Interviewer: The target is a CAP domain-containing protein from a Flavobacteriaceae bacterium. Its sequence, possibly a single domain, is: MSKKLLFLALPLLFFLSSWSGDKPVYTFTADEVSVSNQLIDMVNDYRLSIGLDALKRCKIADDLAAEHTYYMASQGQISNDHFENRLETLENKKDIEDISENMGYGNSAEETMEAYLNNVWLKVNVEGDYTCTGVAVKKDQNGKYYFTQIFYK

The starting design is a 65-residue minibinder: LSGLSKEEKQEIIEILEEEIDEVYDPLIEAAEGAISSTGGVPFSIPAALKQRKSRAKLAVRKAIR

Predicted structure:
């Protein structure tokens, strides 16, 4: 989208089309959206029940979670690959104080929330000093969901 | 830290980040070895330690900026 905007309209249309058409689009079904909403609600219900503040759902965390959930689904396994890239993205855009992530693979938001509370490494993130969260969920061919949840302050 | 140049602050960050590596890398290696011996689980200890290592480096950068 550079200094060549004065070229013929055809090259400009090609650049705009390539630029728009090349960006990944992460889409989710109504079911996947509902499951992501359930998980955020369960996390916030838990936080309130122990005297913590509810987390706000923040678009950048949702967008980063979407990218990573698609990645995990494409690999057929959960992973923390590229966590430093997500940290750097948030650091550059929001000047954050801290970030953490939980990942899961399971049958429901309820099962995932139970796993969060039964694993000290996941639970500490749920209870962390954060202000924002984001979640994305993708169902695979086995009928199970990949979850990515990002927390930041 | 007031009174330090940008270059001096960066040098301190690099020293502290190297110390963070020295603390976390053996723990990550030991945790990865233990999982290989017993079979891994989705919410693995090595992943949690790697996350904390990166977060510790963030905290250093925020403290010294």
């Amino acid at each position: 989208m550079s200094k060549k905007l004065l070229f013929l309209a055809l090259p400009l249309l090609f650049f705009l089309s390539s630029w728009s058409g090349d960006k990944p689009v992460y889409t989710f079904t109504a079911d996947e959206v509902s499951v992501s909403n359930q998980l955020i609600d369960m996390v916030n219900d838990y936080r309130l029940s122990i005297g913590l503040d509810a987390l706000k759902r923040c678009k950048i965390a949702d967008d980063l979670a979407a990218e990573h959930t698609y990645y995990m689904a494409s690999q057929g396994q959960i992973s923390n690959d590229h966590f430093e890239n997500r940290l750097e993205t948030l650091e550059n855009k929001k000047d954050i104080e801290d970030i953490s992530e939980n990942m899961g693979y399971g049958n429901s938001a309820e099962e995932t929330m139970e796993a969060y509370l039964n694993n000290v490494w996941l639970k500490v993130n749920v209870e962390g000093d954060y202000t924002c969260t984001g979640v994305a969920v993708k169902k695979d061919q086995n009928g199970k969901y990949y979850f990515t949840q990002i927390f930041y302050k | 830290l007031s009174g330090l140049s940008k270059e001096e602050k960066q040098e301190i960050i690099e020293i502290l980040e190297e110390e963070i590596d020295e603390v976390y890398d053996p723990l990550i290696e030991a945790a990865e070895g233990a999982i290989s011996s017993t079979g891994g689980v989705p919410f693995s200890i090595p992943a949690a330690l790697k996350q904390r290592k990166s977060r510790a480096k963030l905290a250093v950068r925020k403290a010294i900026r």

What does the site look like?

Designer: The target offers aromatic F83 and W121, a loop around N80, and an acid-rich stretch from E91 into the strand bearing E101. The binder meets them with its second helix. Every structure and binding verdict here is computed, not measured.

Interviewer: How would you categorise the first trial, F43→H with A47→L in that helix: affinity-enhancing, reducing or neutral?

Designer: Predicted neutral, so the start remains the baseline. Histidine gives up phenylalanine's packing against target M103 and L122, while leucine adds contact with S79. The effects may offset each other.

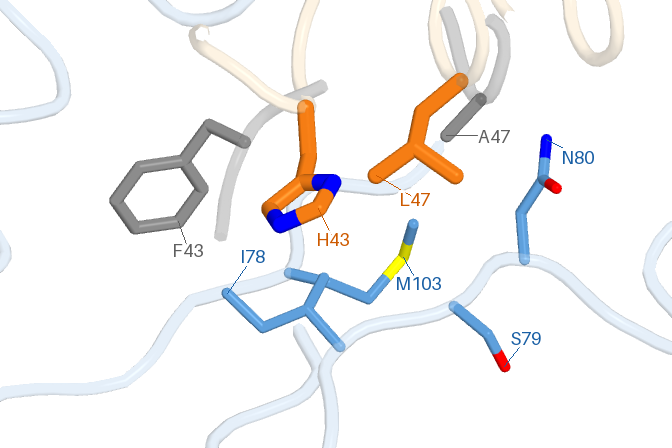
F43→H and A47→L, with the old binder overlaid on the new pose, old side chains gray, new ones orange, and target I78, S79, N80 and M103 blue. The close-ups each come from a single predicted structure, whose polar contacts are dashed; some don't hold up in repeat predictions, and the text doesn't count them.

Interviewer: Is A47→L with R61→Y likely to strengthen binding?

Designer: No, it is predicted neutral and is set aside. Position 47 keeps its backbone hydrogen bond to target N80. Tyrosine only grazes E91, arginine's former salt-bridge partner, but binder K62 takes up that pairing, perhaps compensating.

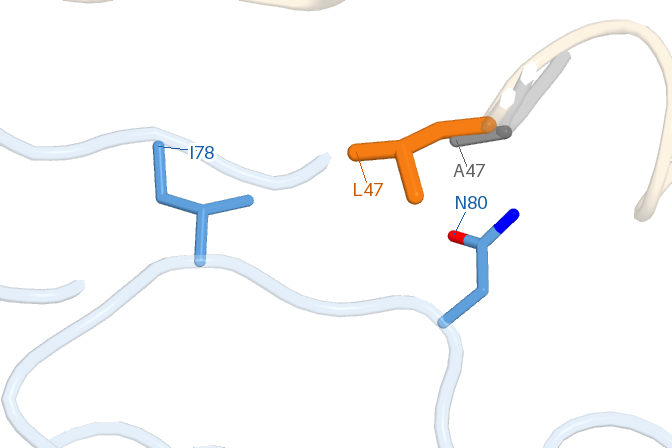
A47→L beside target I78 and N80.

Interviewer: Does I45→Y with S54→R make the binder less effective?

Designer: Yes, far less, by prediction. Isoleucine rests against target W121 and serine against F83, but the variant cannot be placed reliably, leaving no new contacts to interpret.

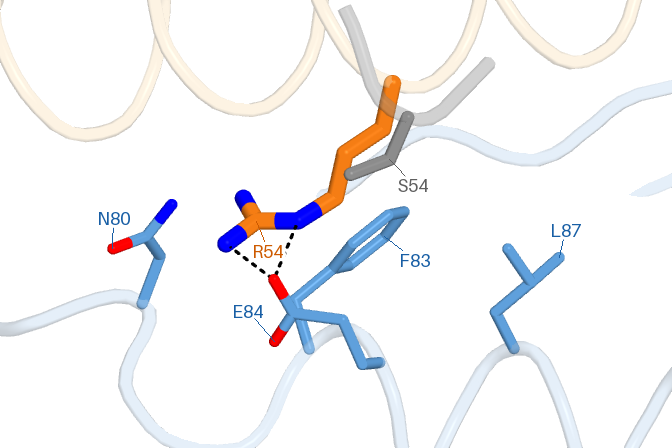
S54→R near target N80, F83, E84 and L87.

Interviewer: Is binding gained or reduced with I45→A and R65→N?

Designer: Neither; predicted binding is about unchanged, and the baseline stays. Alanine scarcely reaches target W121, and the binder's terminal residue loses a marginal contact with D95. Neither original side chain seems essential here.

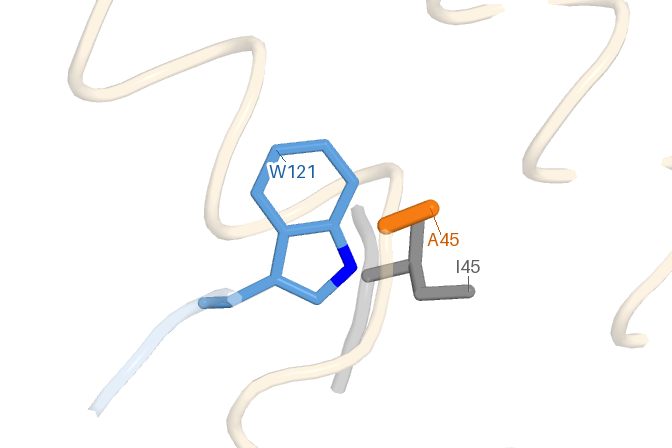
I45→A beside target W121.

Interviewer: How would you categorise R55→E?

Designer: Strongly affinity-reducing in the model, with no dependable pose. Arginine forms a salt bridge with target D98, hydrogen-bonds to Y130 and the I99 backbone, and lies against F83. Glutamate cannot donate those bonds and probably repels D98.

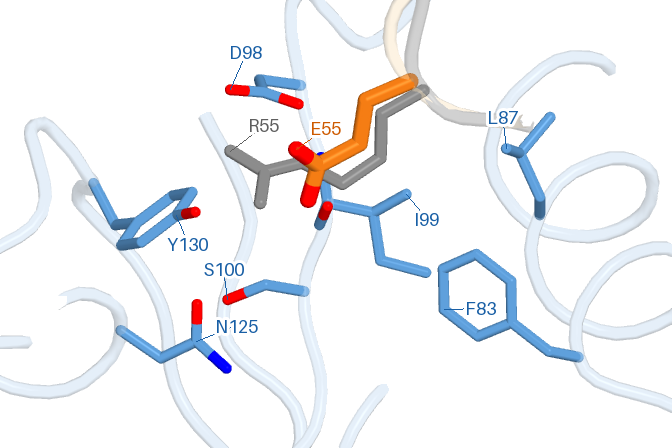
R55→E overlaid on the earlier pose, among target F83, D98, I99 and Y130.

Interviewer: Is I45→F likely to strengthen binding?

Designer: Yes, the prediction improves, and this becomes the baseline. Both residues contact target W121, but an aromatic ring may fit its broad face better. The gain comes despite some lost packing by binder R55 and L58.

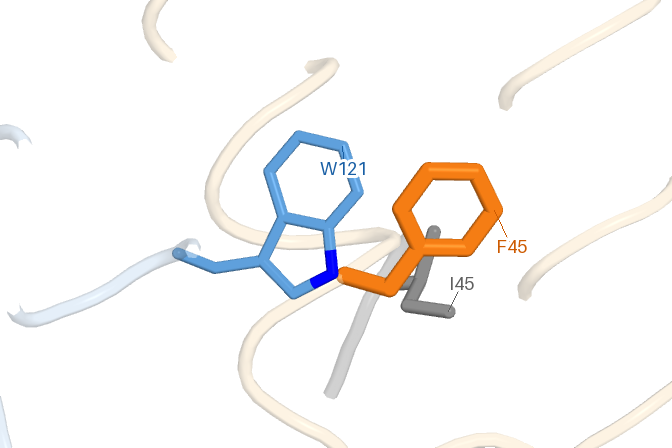
I45→F beside target W121.

Interviewer: Does R65→E render the binder less effective?

Designer: Yes, much less, as modelled. In this baseline, R65 forms a salt bridge with target D95, while glutamate finds no lasting contact. Since uncharged asparagine is tolerated in the earlier pair, repulsion may matter more than the missing bridge.

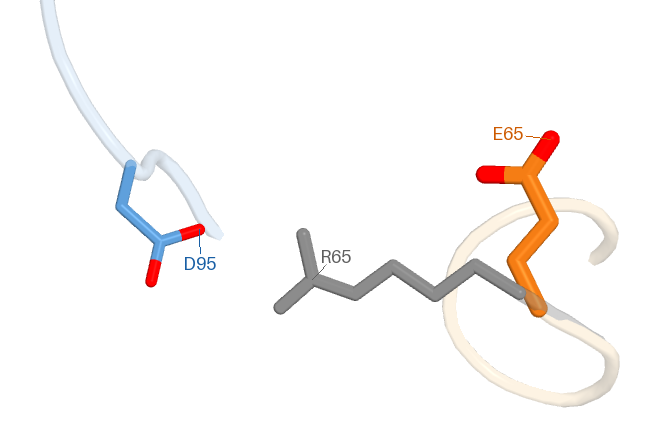
R65→E near target D95.

Interviewer: Is binding gained or reduced with S54→R alone?

Designer: Predicted binding is sharply reduced. Serine touches target F83 and hydrogen-bonds to E84, whereas arginine yields no trustworthy pose. Despite the nearby acid, a long charged side chain may fit poorly beside F83.

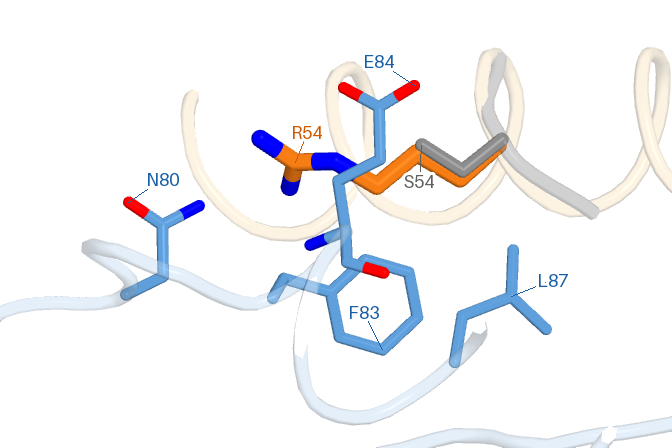
S54→R among target N80, F83, E84 and L87.

Interviewer: Which category fits S54→F with K62→R?

Designer: Affinity-enhancing, by prediction, and both carry forward. Phenylalanine lies against target F83 and E84, trading a hydrogen bond for packing. Arginine keeps lysine's D95 salt bridge, I96 backbone bond and E97 contact, and also nestles against I96. Either substitution could supply the gain.

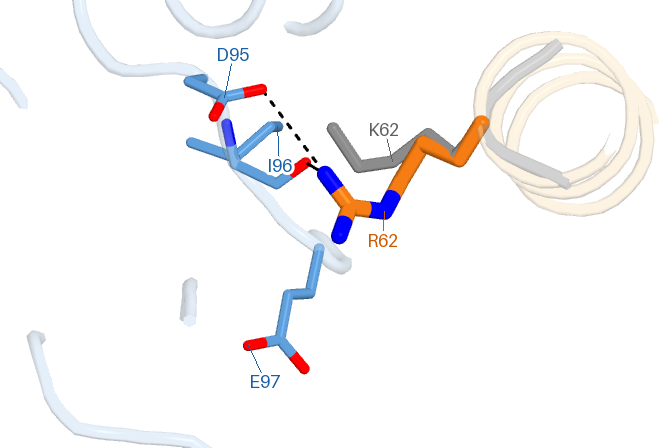
K62→R beside target D95, I96 and E97.

Interviewer: Is P46→V with K50→Y likely to strengthen binding?

Designer: Yes, that is the prediction, and both join the baseline. Lysine only brushes target N80, while tyrosine covers N80 and F83. Valine hardly reaches N80, though replacing proline might alter the start of the helix. Their contributions cannot be separated.

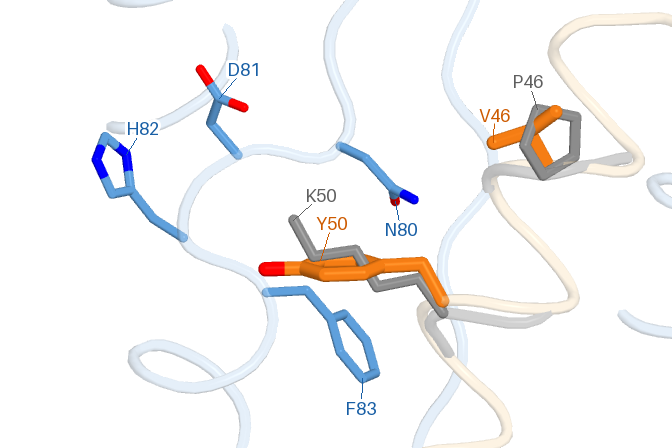
K50→Y and P46→V near target N80, D81, H82 and F83.

Interviewer: Does A47→T make the binder less effective?

Designer: Yes, less effective in the model. Alanine bonds to target N80 through its backbone; threonine also bonds to N80 and presses against it. Elsewhere, binder R55 leaves target F83, and binder R65 switches from D95 to E91. Threonine's beta-branching may suit the helix less than alanine or leucine does.

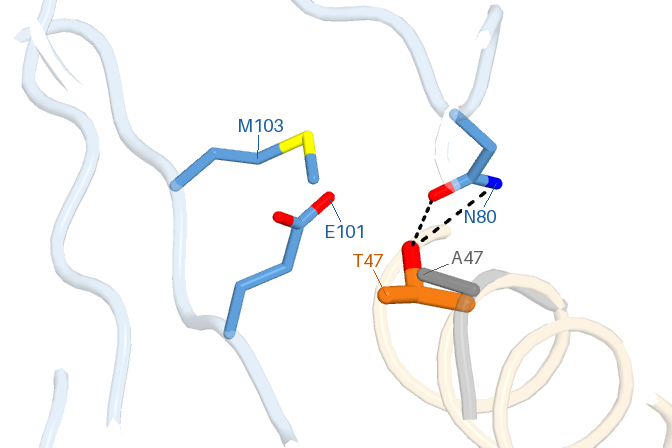
A47→T near target N80, E101 and M103.

Interviewer: Is binding gained or reduced with E18→K and Q51→N?

Designer: Greatly reduced, as computed, and the pose shifts. Position 18, in the first helix, has no stable target contact either way. Glutamine contacts target F83 and E101 and bonds to the E101 backbone; asparagine bonds instead to N102 and the W121 backbone.

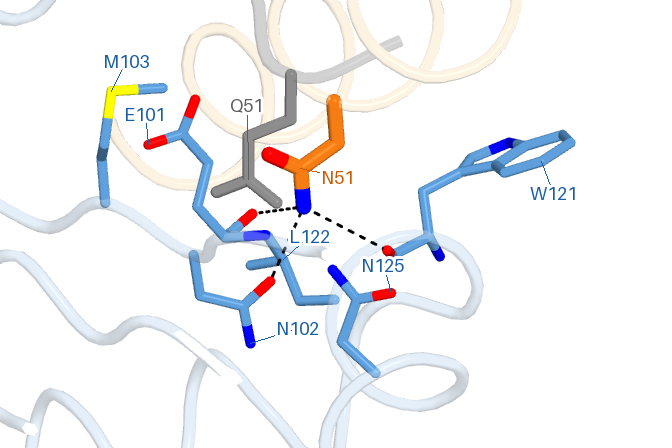
Q51→N near target E101, N102 and W121, with the old binder overlaid on the new pose.

Interviewer: How would you categorise Q51→N alone?

Designer: Strongly affinity-reducing, by prediction. The bond to the target's E101 backbone survives, but glutamine's packing goes, and binder F43 moves from target S79, N80 and M103 to Y105. Asparagine is one carbon shorter and may lack the reach to hold the original pose.

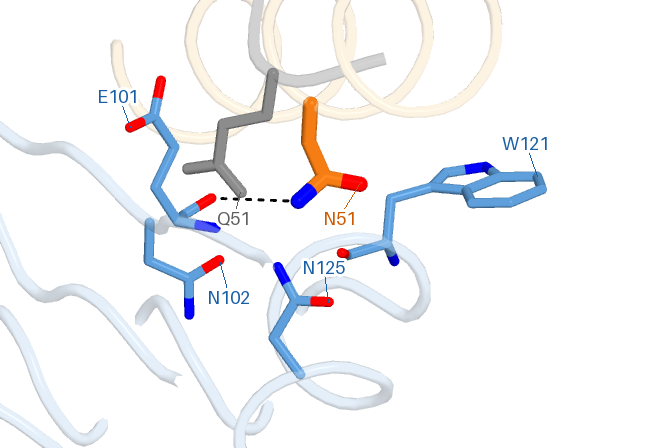
Q51→N beside target E101, N102, W121 and N125, with the old binder superimposed on the new pose.

Interviewer: Is S44→L with F54→M likely to strengthen binding?

Designer: No, it is expected to weaken it greatly. Leucine replaces serine's hydrogen bond to target N119 with broader packing. Methionine keeps the F83 and E84 contacts and adds L87, but has no ring. Binder R55 also loses its bond to the target's I99 backbone. Either substitution could be responsible.

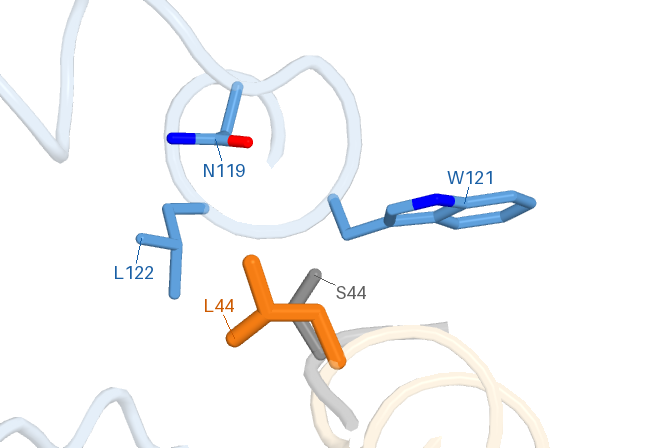
S44→L beside target N119, W121 and L122.

Interviewer: Does G33→D render the binder less effective?

Designer: Yes, far less, in the prediction. Neither residue at this first-helix position holds a target contact, so direct contacts don't explain it. The pose shifts, again displacing binder F43; perhaps glycine permits a shape the binder needs.

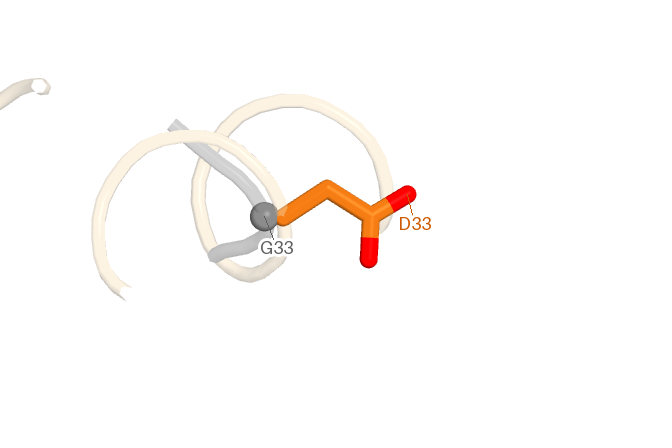
G33→D with the old binder overlaid on the new pose and no target residue close enough to draw.

Interviewer: Is binding gained or reduced with R62→H?

Designer: Reduced, as modelled. Histidine retains the bond to the target's I96 backbone but loses the D95 salt bridge and the packing along I96 and E97, probably because it is shorter and mostly uncharged.

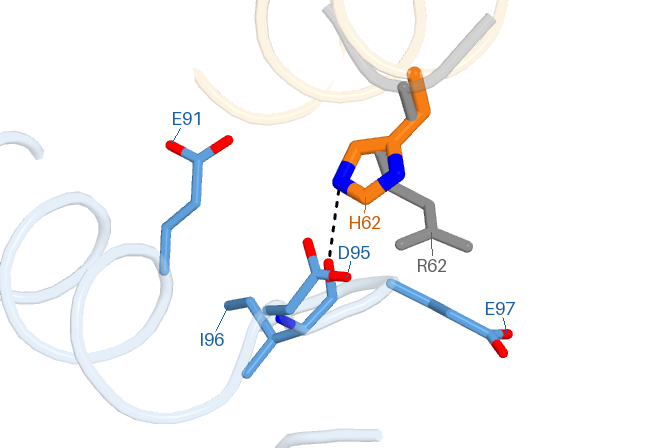
R62→H near target E91, D95, I96 and E97.

Interviewer: Which category fits Q51→N with R52→M?

Designer: Strongly affinity-reducing, with a different predicted pose. Methionine reaches target W121, where arginine has no settled contact in this baseline. Asparagine again exchanges F83 and E101 for N102 and the W121 backbone, and the added packing does not rescue it.

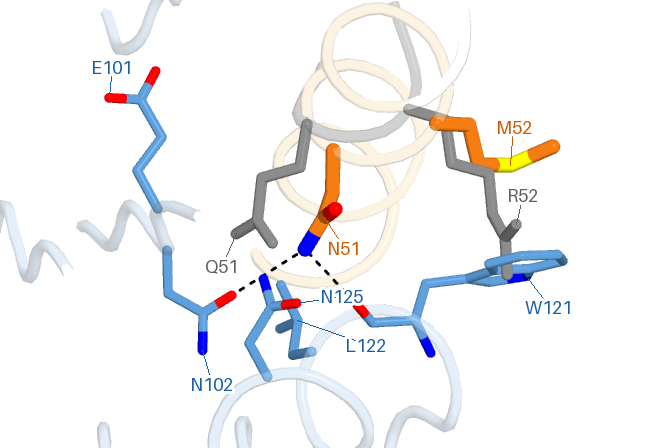
Q51→N and R52→M near target E101, N102 and W121, with the old binder overlaid on the new pose.

Interviewer: Is Q51→N with I64→V likely to strengthen binding?

Designer: No, predicted binding is much weaker. Neither residue at 64 engages the target consistently, and asparagine again bonds to N102 and the W121 backbone in a shifted pose. Q51→N probably accounts for the loss, given its result alone.

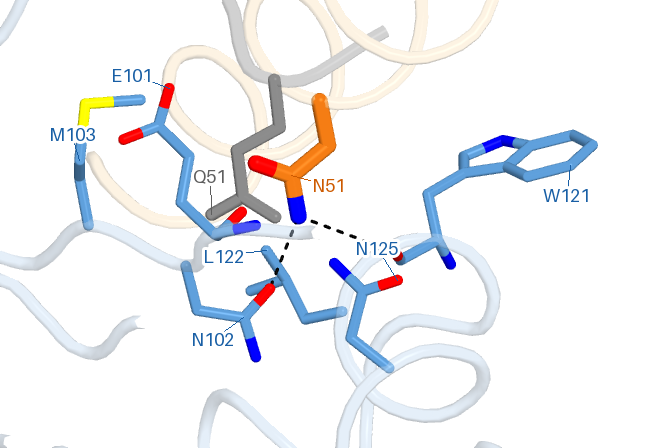
Q51→N among target E101, N102, M103 and W121, with the old binder superimposed on the new pose.

Interviewer: Which design is best overall?

Designer: The one carrying I45→F, P46→V, K50→Y, S54→F and K62→R. It is predicted to bind far better than the start, with a confidently modelled interface: LSGLSKEEKQEIIEILEEEIDEVYDPLIEAAEGAISSTGGVPFSFVAALYQRKFRAKLAVRRAIR

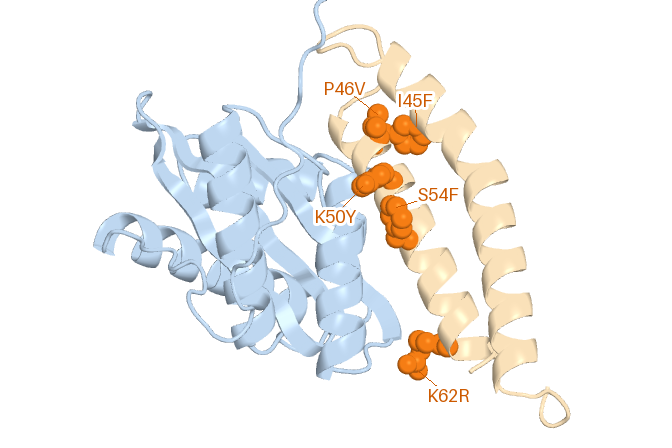
The final complex, with the target pale blue, the binder pale orange, and side chains that differ from the start as orange spheres.

Interviewer: What does this target want from a binder?

Designer: The predictions favor a helix with precise polar contacts in the middle and aromatic packing around them. Binder Q51 reaches the target's E101 backbone, and binder R55 engages D98, I99 and Y130. Phenylalanine at 45 suits target W121. Binder Y50 and F54 cover target F83, though each improves the design only as part of a pair.

They also favor positive side chains facing the target's acidic edge, especially arginines at 62 and 65 beside D95; position 61 looks more forgiving. At the helix's other end, the best design keeps F43 against target M103, S44 bonded to N119, and A47 beside N80.

They disfavor glutamate at binder positions 55 or 65, asparagine at 51, arginine at 54, threonine at 47, histidine at 62, and leucine at 44 combined with methionine at 54. Aspartate at 33 also fares badly, so even positions outside the interface deserve care.